User: The target is a PAAR domain-containing protein from Photorhabdus, possibly just one domain of it. Where does this antibody Fv sit on it?

Target: MRSVVEGKKIILKGDTTTTGGDVLNGSGLVNQQRSVACKGDPVFCPACKQTGAIAEGSHLFNIQGIPVALEGHIVNCGCSTGACRLKVRP

Starting Fv: VH: EVQLVQSGAEVKKPGSSVKVSCKASGYTFNLDIYSWVRQAPGQGLEWMGVIYQILDSANYAQKFQGRVTITADESTSTAYMELSSLRSEDTAVYYCARSPPTRNTKFAYWGQGTLVTVSS VL: NFMLTQPHSVSESPGKTVTISCTRSSGSITSGPVQWYQQRPGSAPTTVIYEYNKRPSGVPDRFSGSIDSSSNSASLTISGLKTEDEADYYCQSGDRITNTWVFGGGTKLTVL

The two are predicted to dock like this:
Amino acid sequence: MRSVVEGKKIILKGDTTTTGGDVLNGSGLVNQQRSVACKGDPVFCPACKQTGAIAEGSHLFNIQGIPVALEGHIVNCGCSTGACRLKVRP
Amino acid sequence: EVQLVQSGAEVKKPGSSVKVSCKASGYTFNLDIYSWVRQAPGQGLEWMGVIYQILDSANYAQKFQGRVTITADESTSTAYMELSSLRSEDTAVYYCARSPPTRNTKFAYWGQGTLVTVSS
Amino acid sequence: NFMLTQPHSVSESPGKTVTISCTRSSGSITSGPVQWYQQRPGSAPTTVIYEYNKRPSGVPDRFSGSIDSSSNSASLTISGLKTEDEADYYCQSGDRITNTWVFGGGTKLTVL
Repeated sequence: MRSVVEGKKIILKGDTTTTGGDVLNGSGLVNQQRSVACKGDPVFCPACKQTGAIAEGSHLFNIQGIPVALEGHIVNCGCSTGACRLKVRP
Repeated sequence: EVQLVQSGAEVKKPGSSVKVSCKASGYTFNLDIYSWVRQAPGQGLEWMGVIYQILDSANYAQKFQGRVTITADESTSTAYMELSSLRSEDTAVYYCARSPPTRNTKFAYWGQGTLVTVSS
Repeated sequence: NFMLTQPHSVSESPGKTVTISCTRSSGSITSGPVQWYQQRPGSAPTTVIYEYNKRPSGVPDRFSGSIDSSSNSASLTISGLKTEDEADYYCQSGDRITNTWVFGGGTKLTVL
């Protein structure tokens, strides 16, 4: 089962964005055999054709000091702030 | 407050396994992180591995990969470390340490240690 | 992976200042936060510094931590040394990519 933090599902490598992008990497920890993504991890955004970074993270859970990314968190890319947000891929 | 109480000392033969328990008392969230650290007699601290309960995910030091299994039982607030294929050089005091999820860069609470002696 | 190298022993007189170094063998010292632990004989370790320079509640401010990127090292500094500071000290850092932790070899502090 995918883990839930702050009532939101955690983000894993290969999850998507509201602009059709993909989370490219994660940490050394896994959930459901996929790397757990954290704030600062790279995300490709096809809408602006840039590799951005996860801009937000959990207030309750980090991995070695870096907050874990949750669904709905913002991605900093070439899009308007808040337009690119993380989504869970089933 | 929060205390970590480990199982008692054990004497083991080479080739066997040991499973050390670490029971947390007091209130804990399922987000707590447990690490295991050992210390051979007269030697330094050696990190063995960690479990993140919320992720059901453990990571191990390369030296112990394949021999160590770290688990946790949320219902009893107990973490476990099992080390297999024991050798004499595995004789050590084994500590559990607990980190809060927002400050998991420090081992805030340590158990009292469990001496495991491996002898023929 | 990497190693953290500490001096085997250091000594200094009461009231003086001692610095214990922790040098990272590969990758930057800034790539994983550094902790320091004190261990008295027969006891479990206790945290004296975390995340390079932060003190847990109850740790006196004469304990401080720092980093030096040019030497790729972290340091624990203990000022106003007291005989009760005589202990073993370990640095620790992590590898965020593999999510593993590494301890330094430890330093025996003698207060003479």

Model: The modelled site is made of loops, chiefly target residues S27 to N31 and H59 to I66. Antibody residues carry H: or L: for the heavy or light chain, target residues have no prefix, and numbering runs sequentially along each chain. All structures and outcomes here come from computational prediction, not measurement. Each variant is compared with the parent, meaning the best design so far.

User: What does L:T100H do in CDR-L3?

Model: L:T100 hydrogen bonds to Q64 through its backbone. The variant ranks level with the parent. Histidine keeps that bond, probably because it does not depend on the side chain.

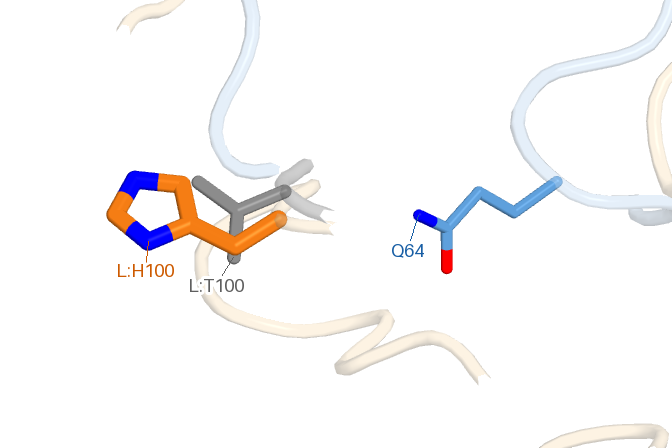
L:T100H beside target Q64, with the old side chain gray, the new one orange and target residues blue. Dashes in these pictures mark polar contacts in a single prediction; the text counts only contacts that most of the models share.

User: And H:T102G in CDR-H3?

Model: H:T102 rests against L60, and its backbone bonds to N62. The predicted effect is neutral. Glycine trades these contacts for a backbone bond with L60, and H:L55, H:N59 and H:N104 also lose contacts, apparently at little cost.

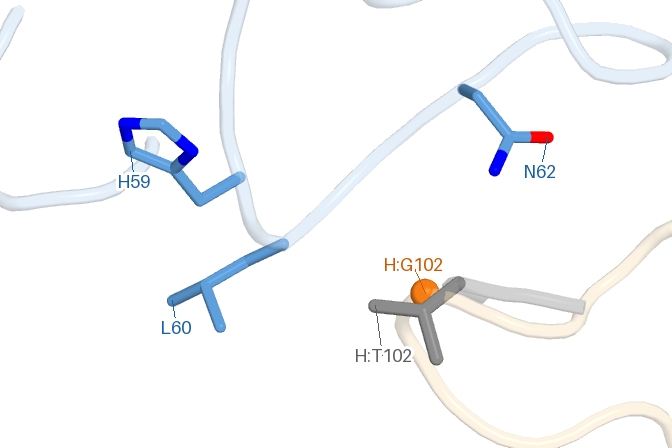
H:T102G with target H59, L60 and N62.

User: What about H:A108P together with L:W101Y?

Model: H:A108 has no stable contact with the target, while L:W101 lies against Q64. The ranking hardly moves. Proline also stays off the target, and tyrosine still meets Q64, so a smaller aromatic ring seems adequate.

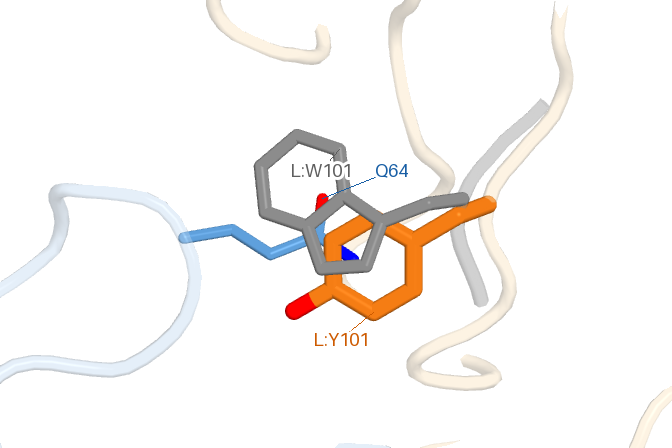
L:W101Y with target Q64.

User: How does H:T102L fare?

Model: The threonine touches L60 and bonds to N62 through its backbone. This variant ties with the parent. Leucine preserves both contacts, suggesting that the threonine hydroxyl is dispensable.

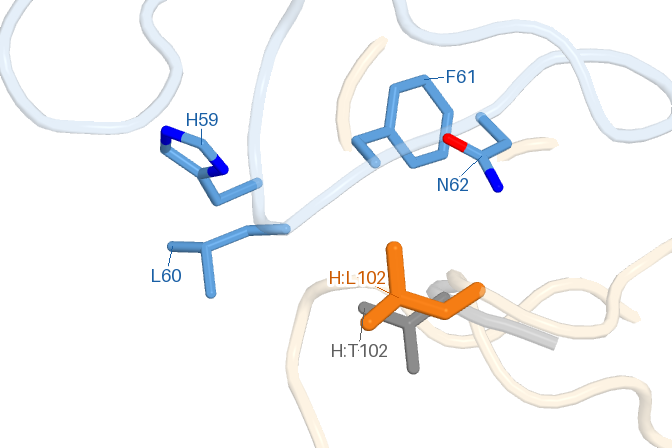
H:T102L with target H59 to N62.

User: And H:T102V?

Model: This replaces the same threonine beside L60 and N62 with a nonpolar residue of similar shape. No real change is predicted. Valine stays against L60, though the bond to N62 goes, as do some contacts of H:N104 and H:T105.

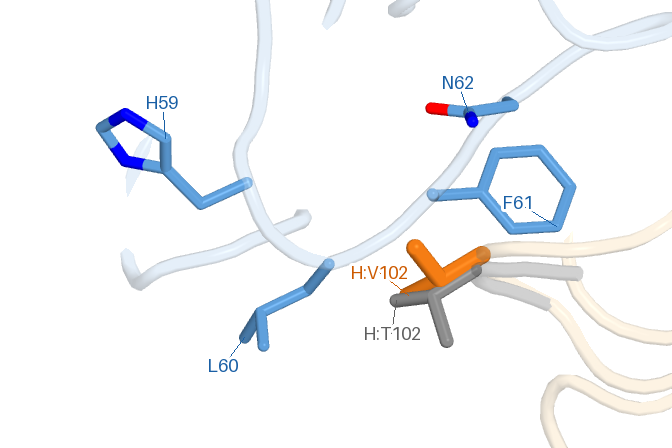
H:T102V with target H59 to N62.

User: What happens with H:N104D?

Model: H:N104, in CDR-H3, lies against N62 and hydrogen bonds to its side chain and to the backbones of N62 and Q64. The variant ranks higher and becomes the parent. Aspartate sits against I63 and Q64 and bonds to the backbones of Q64 and G65. Meanwhile L:R96 loses its bond to the Q64 backbone and gains one with G28. A carboxylate is a good acceptor for backbone NH groups, which may be why it suits this loop.

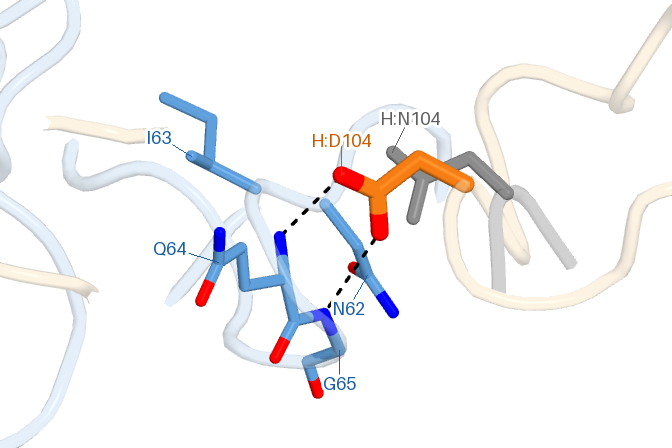
H:N104D with target N62 to G65.

User: What does H:P101L do?

Model: H:P101, also in CDR-H3, contacts F61 and shares a backbone hydrogen bond with N62. The predicted effect is positive, and the substitution is carried forward. Leucine has the same partners, so the contacts alone do not explain the gain. It may cover the F61 ring better or free the loop from proline's constraint.

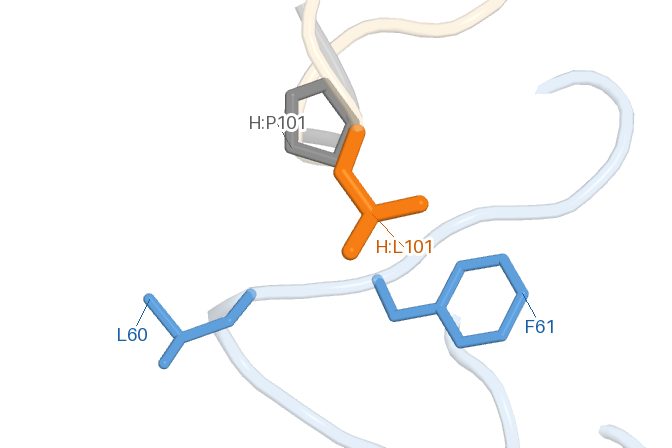
H:P101L with target L60 and F61.

User: And H:L101I?

Model: The leucine meets F61 and the N62 backbone. Isoleucine ranks about equally, so leucine stays. Both contacts persist, suggesting that the branching of this hydrophobic side chain matters little.

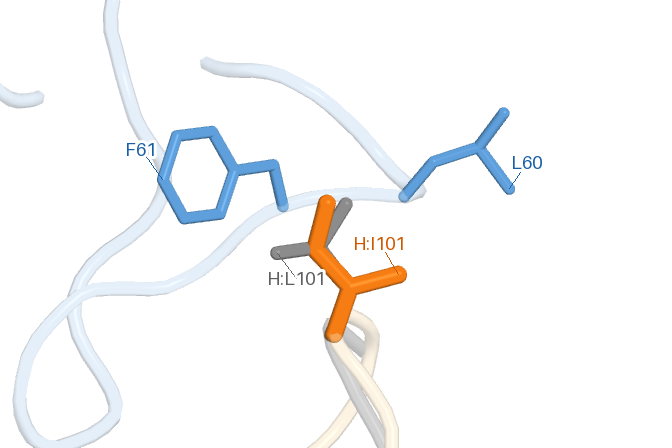
H:L101I with target L60 and F61.

User: How about L:I97S with L:N99V?

Model: In the parent's CDR-L3, L:I97 only grazes S27 and G28, while L:N99 lies on G28 and L29. The pair ranks higher, and both substitutions enter the parent. Serine forms a backbone bond with G28, valine reaches I63 as well as G28 and L29, and the L:R96 backbone gains a bond to Q64. A nonpolar residue plausibly suits L29 and I63 better than an amide, but neither substitution can be credited alone.

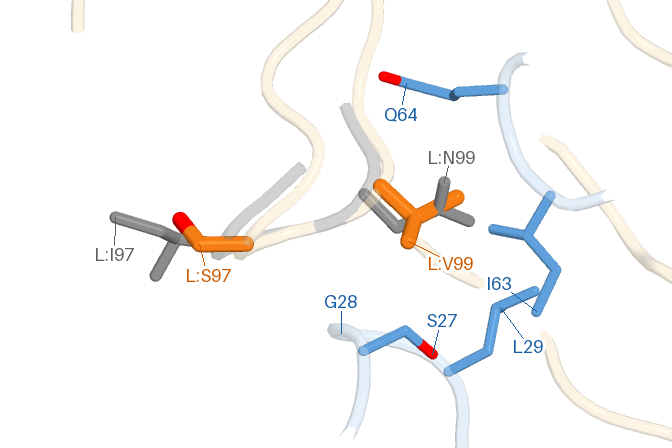
L:I97S and L:N99V with target S27 to L29, I63 and Q64.

User: What about L:S97I with L:V99G?

Model: L:S97 bonds to the G28 backbone, and L:V99 touches G28, L29 and I63. The result is about even, leaving the parent in place. Both new residues make only glancing contact, while H:N59 picks up L29. The earlier gain may therefore owe more to removing asparagine than to the particular contacts of serine or valine.

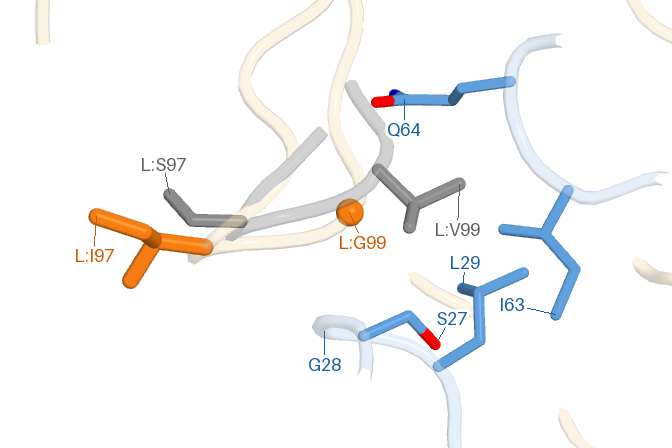
L:S97I and L:V99G with target S27 to L29, I63 and Q64.

User: What does H:D104W do?

Model: H:D104 touches I63 and bonds to the backbones of Q64 and G65. The variant ranks far lower. Tryptophan leans on Q64 without those bonds, and both H:T105 and L:P33 lose touch with Q64. The bulky ring cannot accept hydrogen bonds as aspartate does, and it probably displaces its neighbours too.

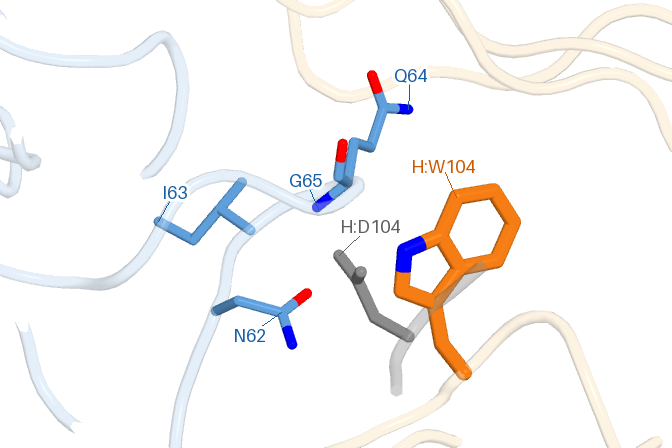
H:D104W with target N62 to G65.

User: And H:T102Q with L:W101T?

Model: H:T102 contacts L60 and N62, and L:W101 covers Q64. Together the substitutions leave the ranking essentially unchanged. Glutamine keeps the old contacts and adds a backbone bond with L60, whereas L:T101 scarcely reaches Q64. The backbones of L:R96 and L:T100 lose their bonds to Q64, but L:R96 now touches C38 and H:D104 touches N62. Gains and losses may cancel.

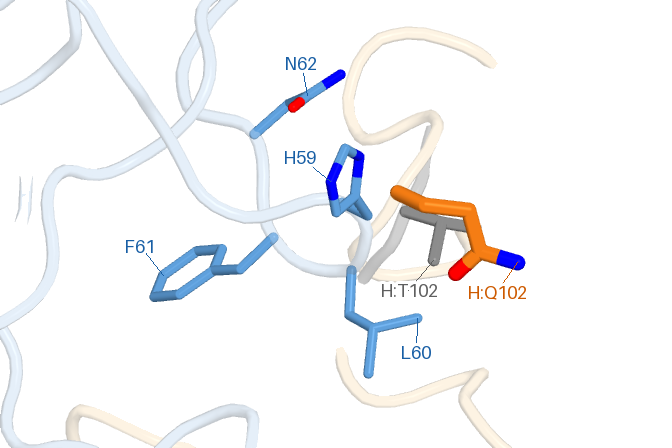
H:T102Q with target H59 to N62.

User: How does H:Y52H with H:D104E fare?

Model: H:Y52, in CDR-H2, lies against L29 and F61, while H:D104 holds the stretch from I63 to G65. The predicted effect is strongly negative. Histidine retains only L29, and glutamate merely brushes N62 to Q64, without the backbone bonds. Glutamate may be too long despite its matching charge, and histidine too small and polar for F61, but their shares of the loss cannot be separated.

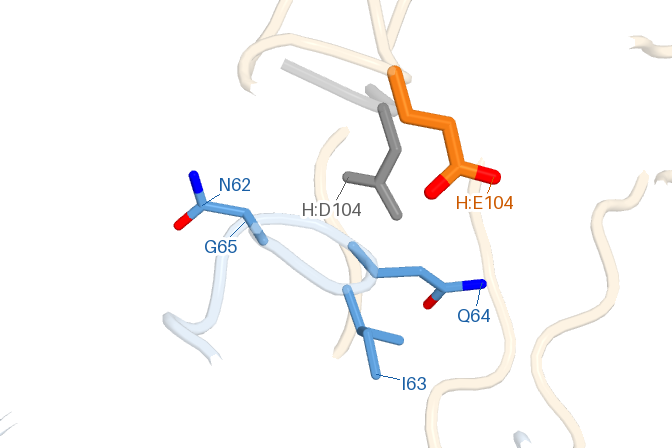
H:D104E with target N62 to G65.

User: What about L:P33A in CDR-L1?

Model: L:P33 touches Q64. The variant ranks alongside the parent. Alanine makes no lasting contact, but H:D104 and L:V99 now meet Q64, which may compensate.

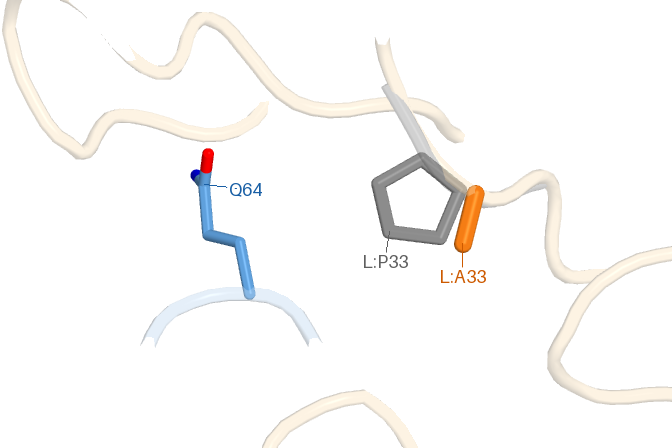
L:P33A with target Q64.

User: And L:P33L?

Model: This puts a larger side chain where proline meets Q64. The predicted effect is negligible. Leucine touches G65 instead, and H:D104 and L:V99 again close on Q64, so the position looks permissive.

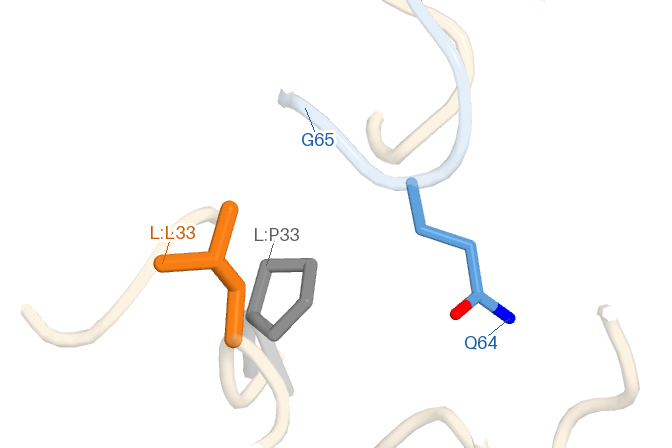
L:P33L with target Q64 and G65.

User: What happens with H:T102W?

Model: The threonine lies on L60, with its backbone bonded to N62. The ranking holds steady. Tryptophan stays on L60 and bonds to its backbone in place of N62. With everything from glycine to tryptophan tolerated, this side chain probably has room and contributes little.

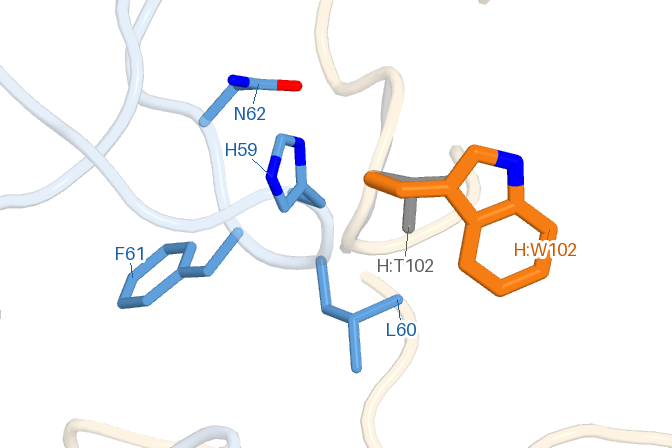
H:T102W with target H59 to N62.

User: How about L:T98S with L:V99L?

Model: L:T98 skims G28, and L:V99 sits against G28, L29 and I63. This variant ranks lower. Serine skims G28 as before, while leucine keeps G28 and L29 but exchanges I63 for Q64. Leucine may be too long for the space, although a contribution from the serine cannot be excluded.

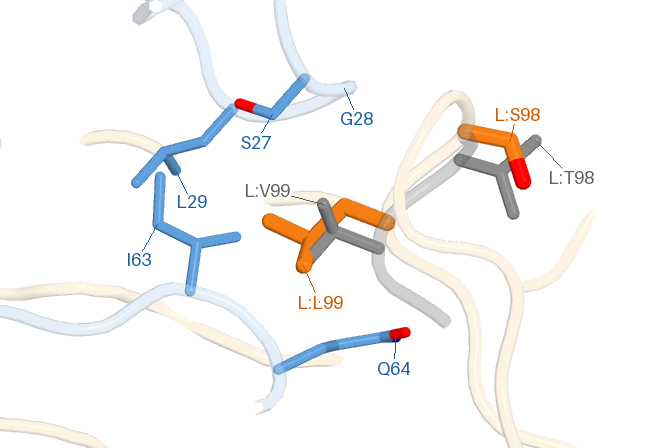
L:T98S and L:V99L with target S27 to L29, I63 and Q64.

User: And H:L55Y with H:S57R in CDR-H2?

Model: H:L55 nestles among L29, N31, V36 and F61, and H:S57 bonds to the V30 backbone. The pair ranks far below the parent. Tyrosine keeps L29 but otherwise shifts to I63, V68 and a bond with the N62 backbone. Arginine retains the V30 bond and lies against L29 and V30. Elsewhere, H:Y52 loses F61 and L:P33 loses Q64. The added bulk probably disturbs the fit around F61, though either substitution could be responsible.

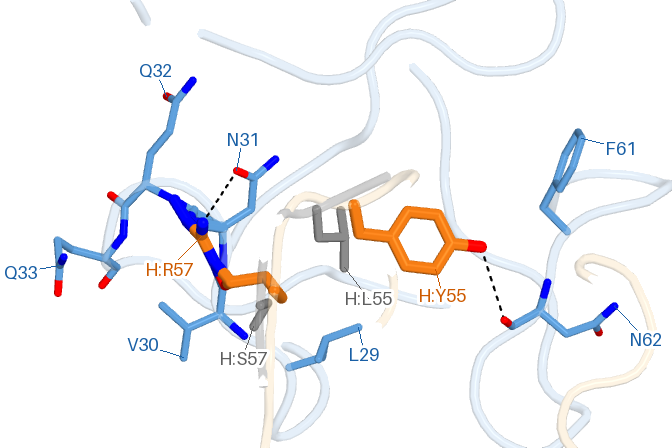
H:L55Y and H:S57R with target L29 to Q33, F61 and N62.

User: Which design is best overall?

Model: It is the parent carrying H:P101L, H:N104D, L:I97S and L:N99V. It ranks far higher than the start, and its interface is predicted with confidence.

Final Fv: VH: EVQLVQSGAEVKKPGSSVKVSCKASGYTFNLDIYSWVRQAPGQGLEWMGVIYQILDSANYAQKFQGRVTITADESTSTAYMELSSLRSEDTAVYYCARSPLTRDTKFAYWGQGTLVTVSS VL: NFMLTQPHSVSESPGKTVTISCTRSSGSITSGPVQWYQQRPGSAPTTVIYEYNKRPSGVPDRFSGSIDSSSNSASLTISGLKTEDEADYYCQSGDRSTVTWVFGGGTKLTVL

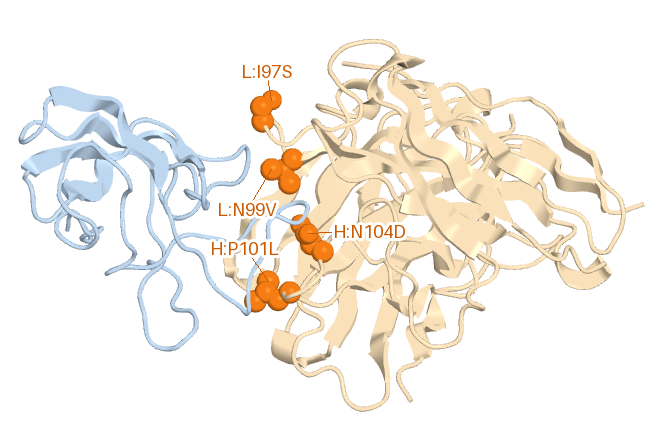
The whole final complex, with the target pale blue, the binder pale orange and side chains that differ from the start as orange spheres.

User: What does this target want from a binder?

Model: The predictions favor hydrophobic cover for L29, F61 and I63. Tyrosine at H:52, isoleucine at H:54 and leucine at H:55 supply much of it, joined by leucine or isoleucine at H:101 and a compact residue such as valine at L:99.

They also favor hydrogen bonds to the target's loop backbones, most clearly from aspartate at H:104 to Q64 and G65. H:S57, H:N59 and L:S97 add bonds at V30 and G28, while H:T105, L:R96, L:T100 and L:W101 surround Q64. H:102 and L:33 accept varied side chains without gain.

The predictions argue against tryptophan at H:104, and prefer aspartate to asparagine there and leucine to proline at H:101. The combinations to avoid are H:Y52H with H:D104E, H:L55Y with H:S57R, and L:T98S with L:V99L. Each enlarges a side chain that already appears to fit closely.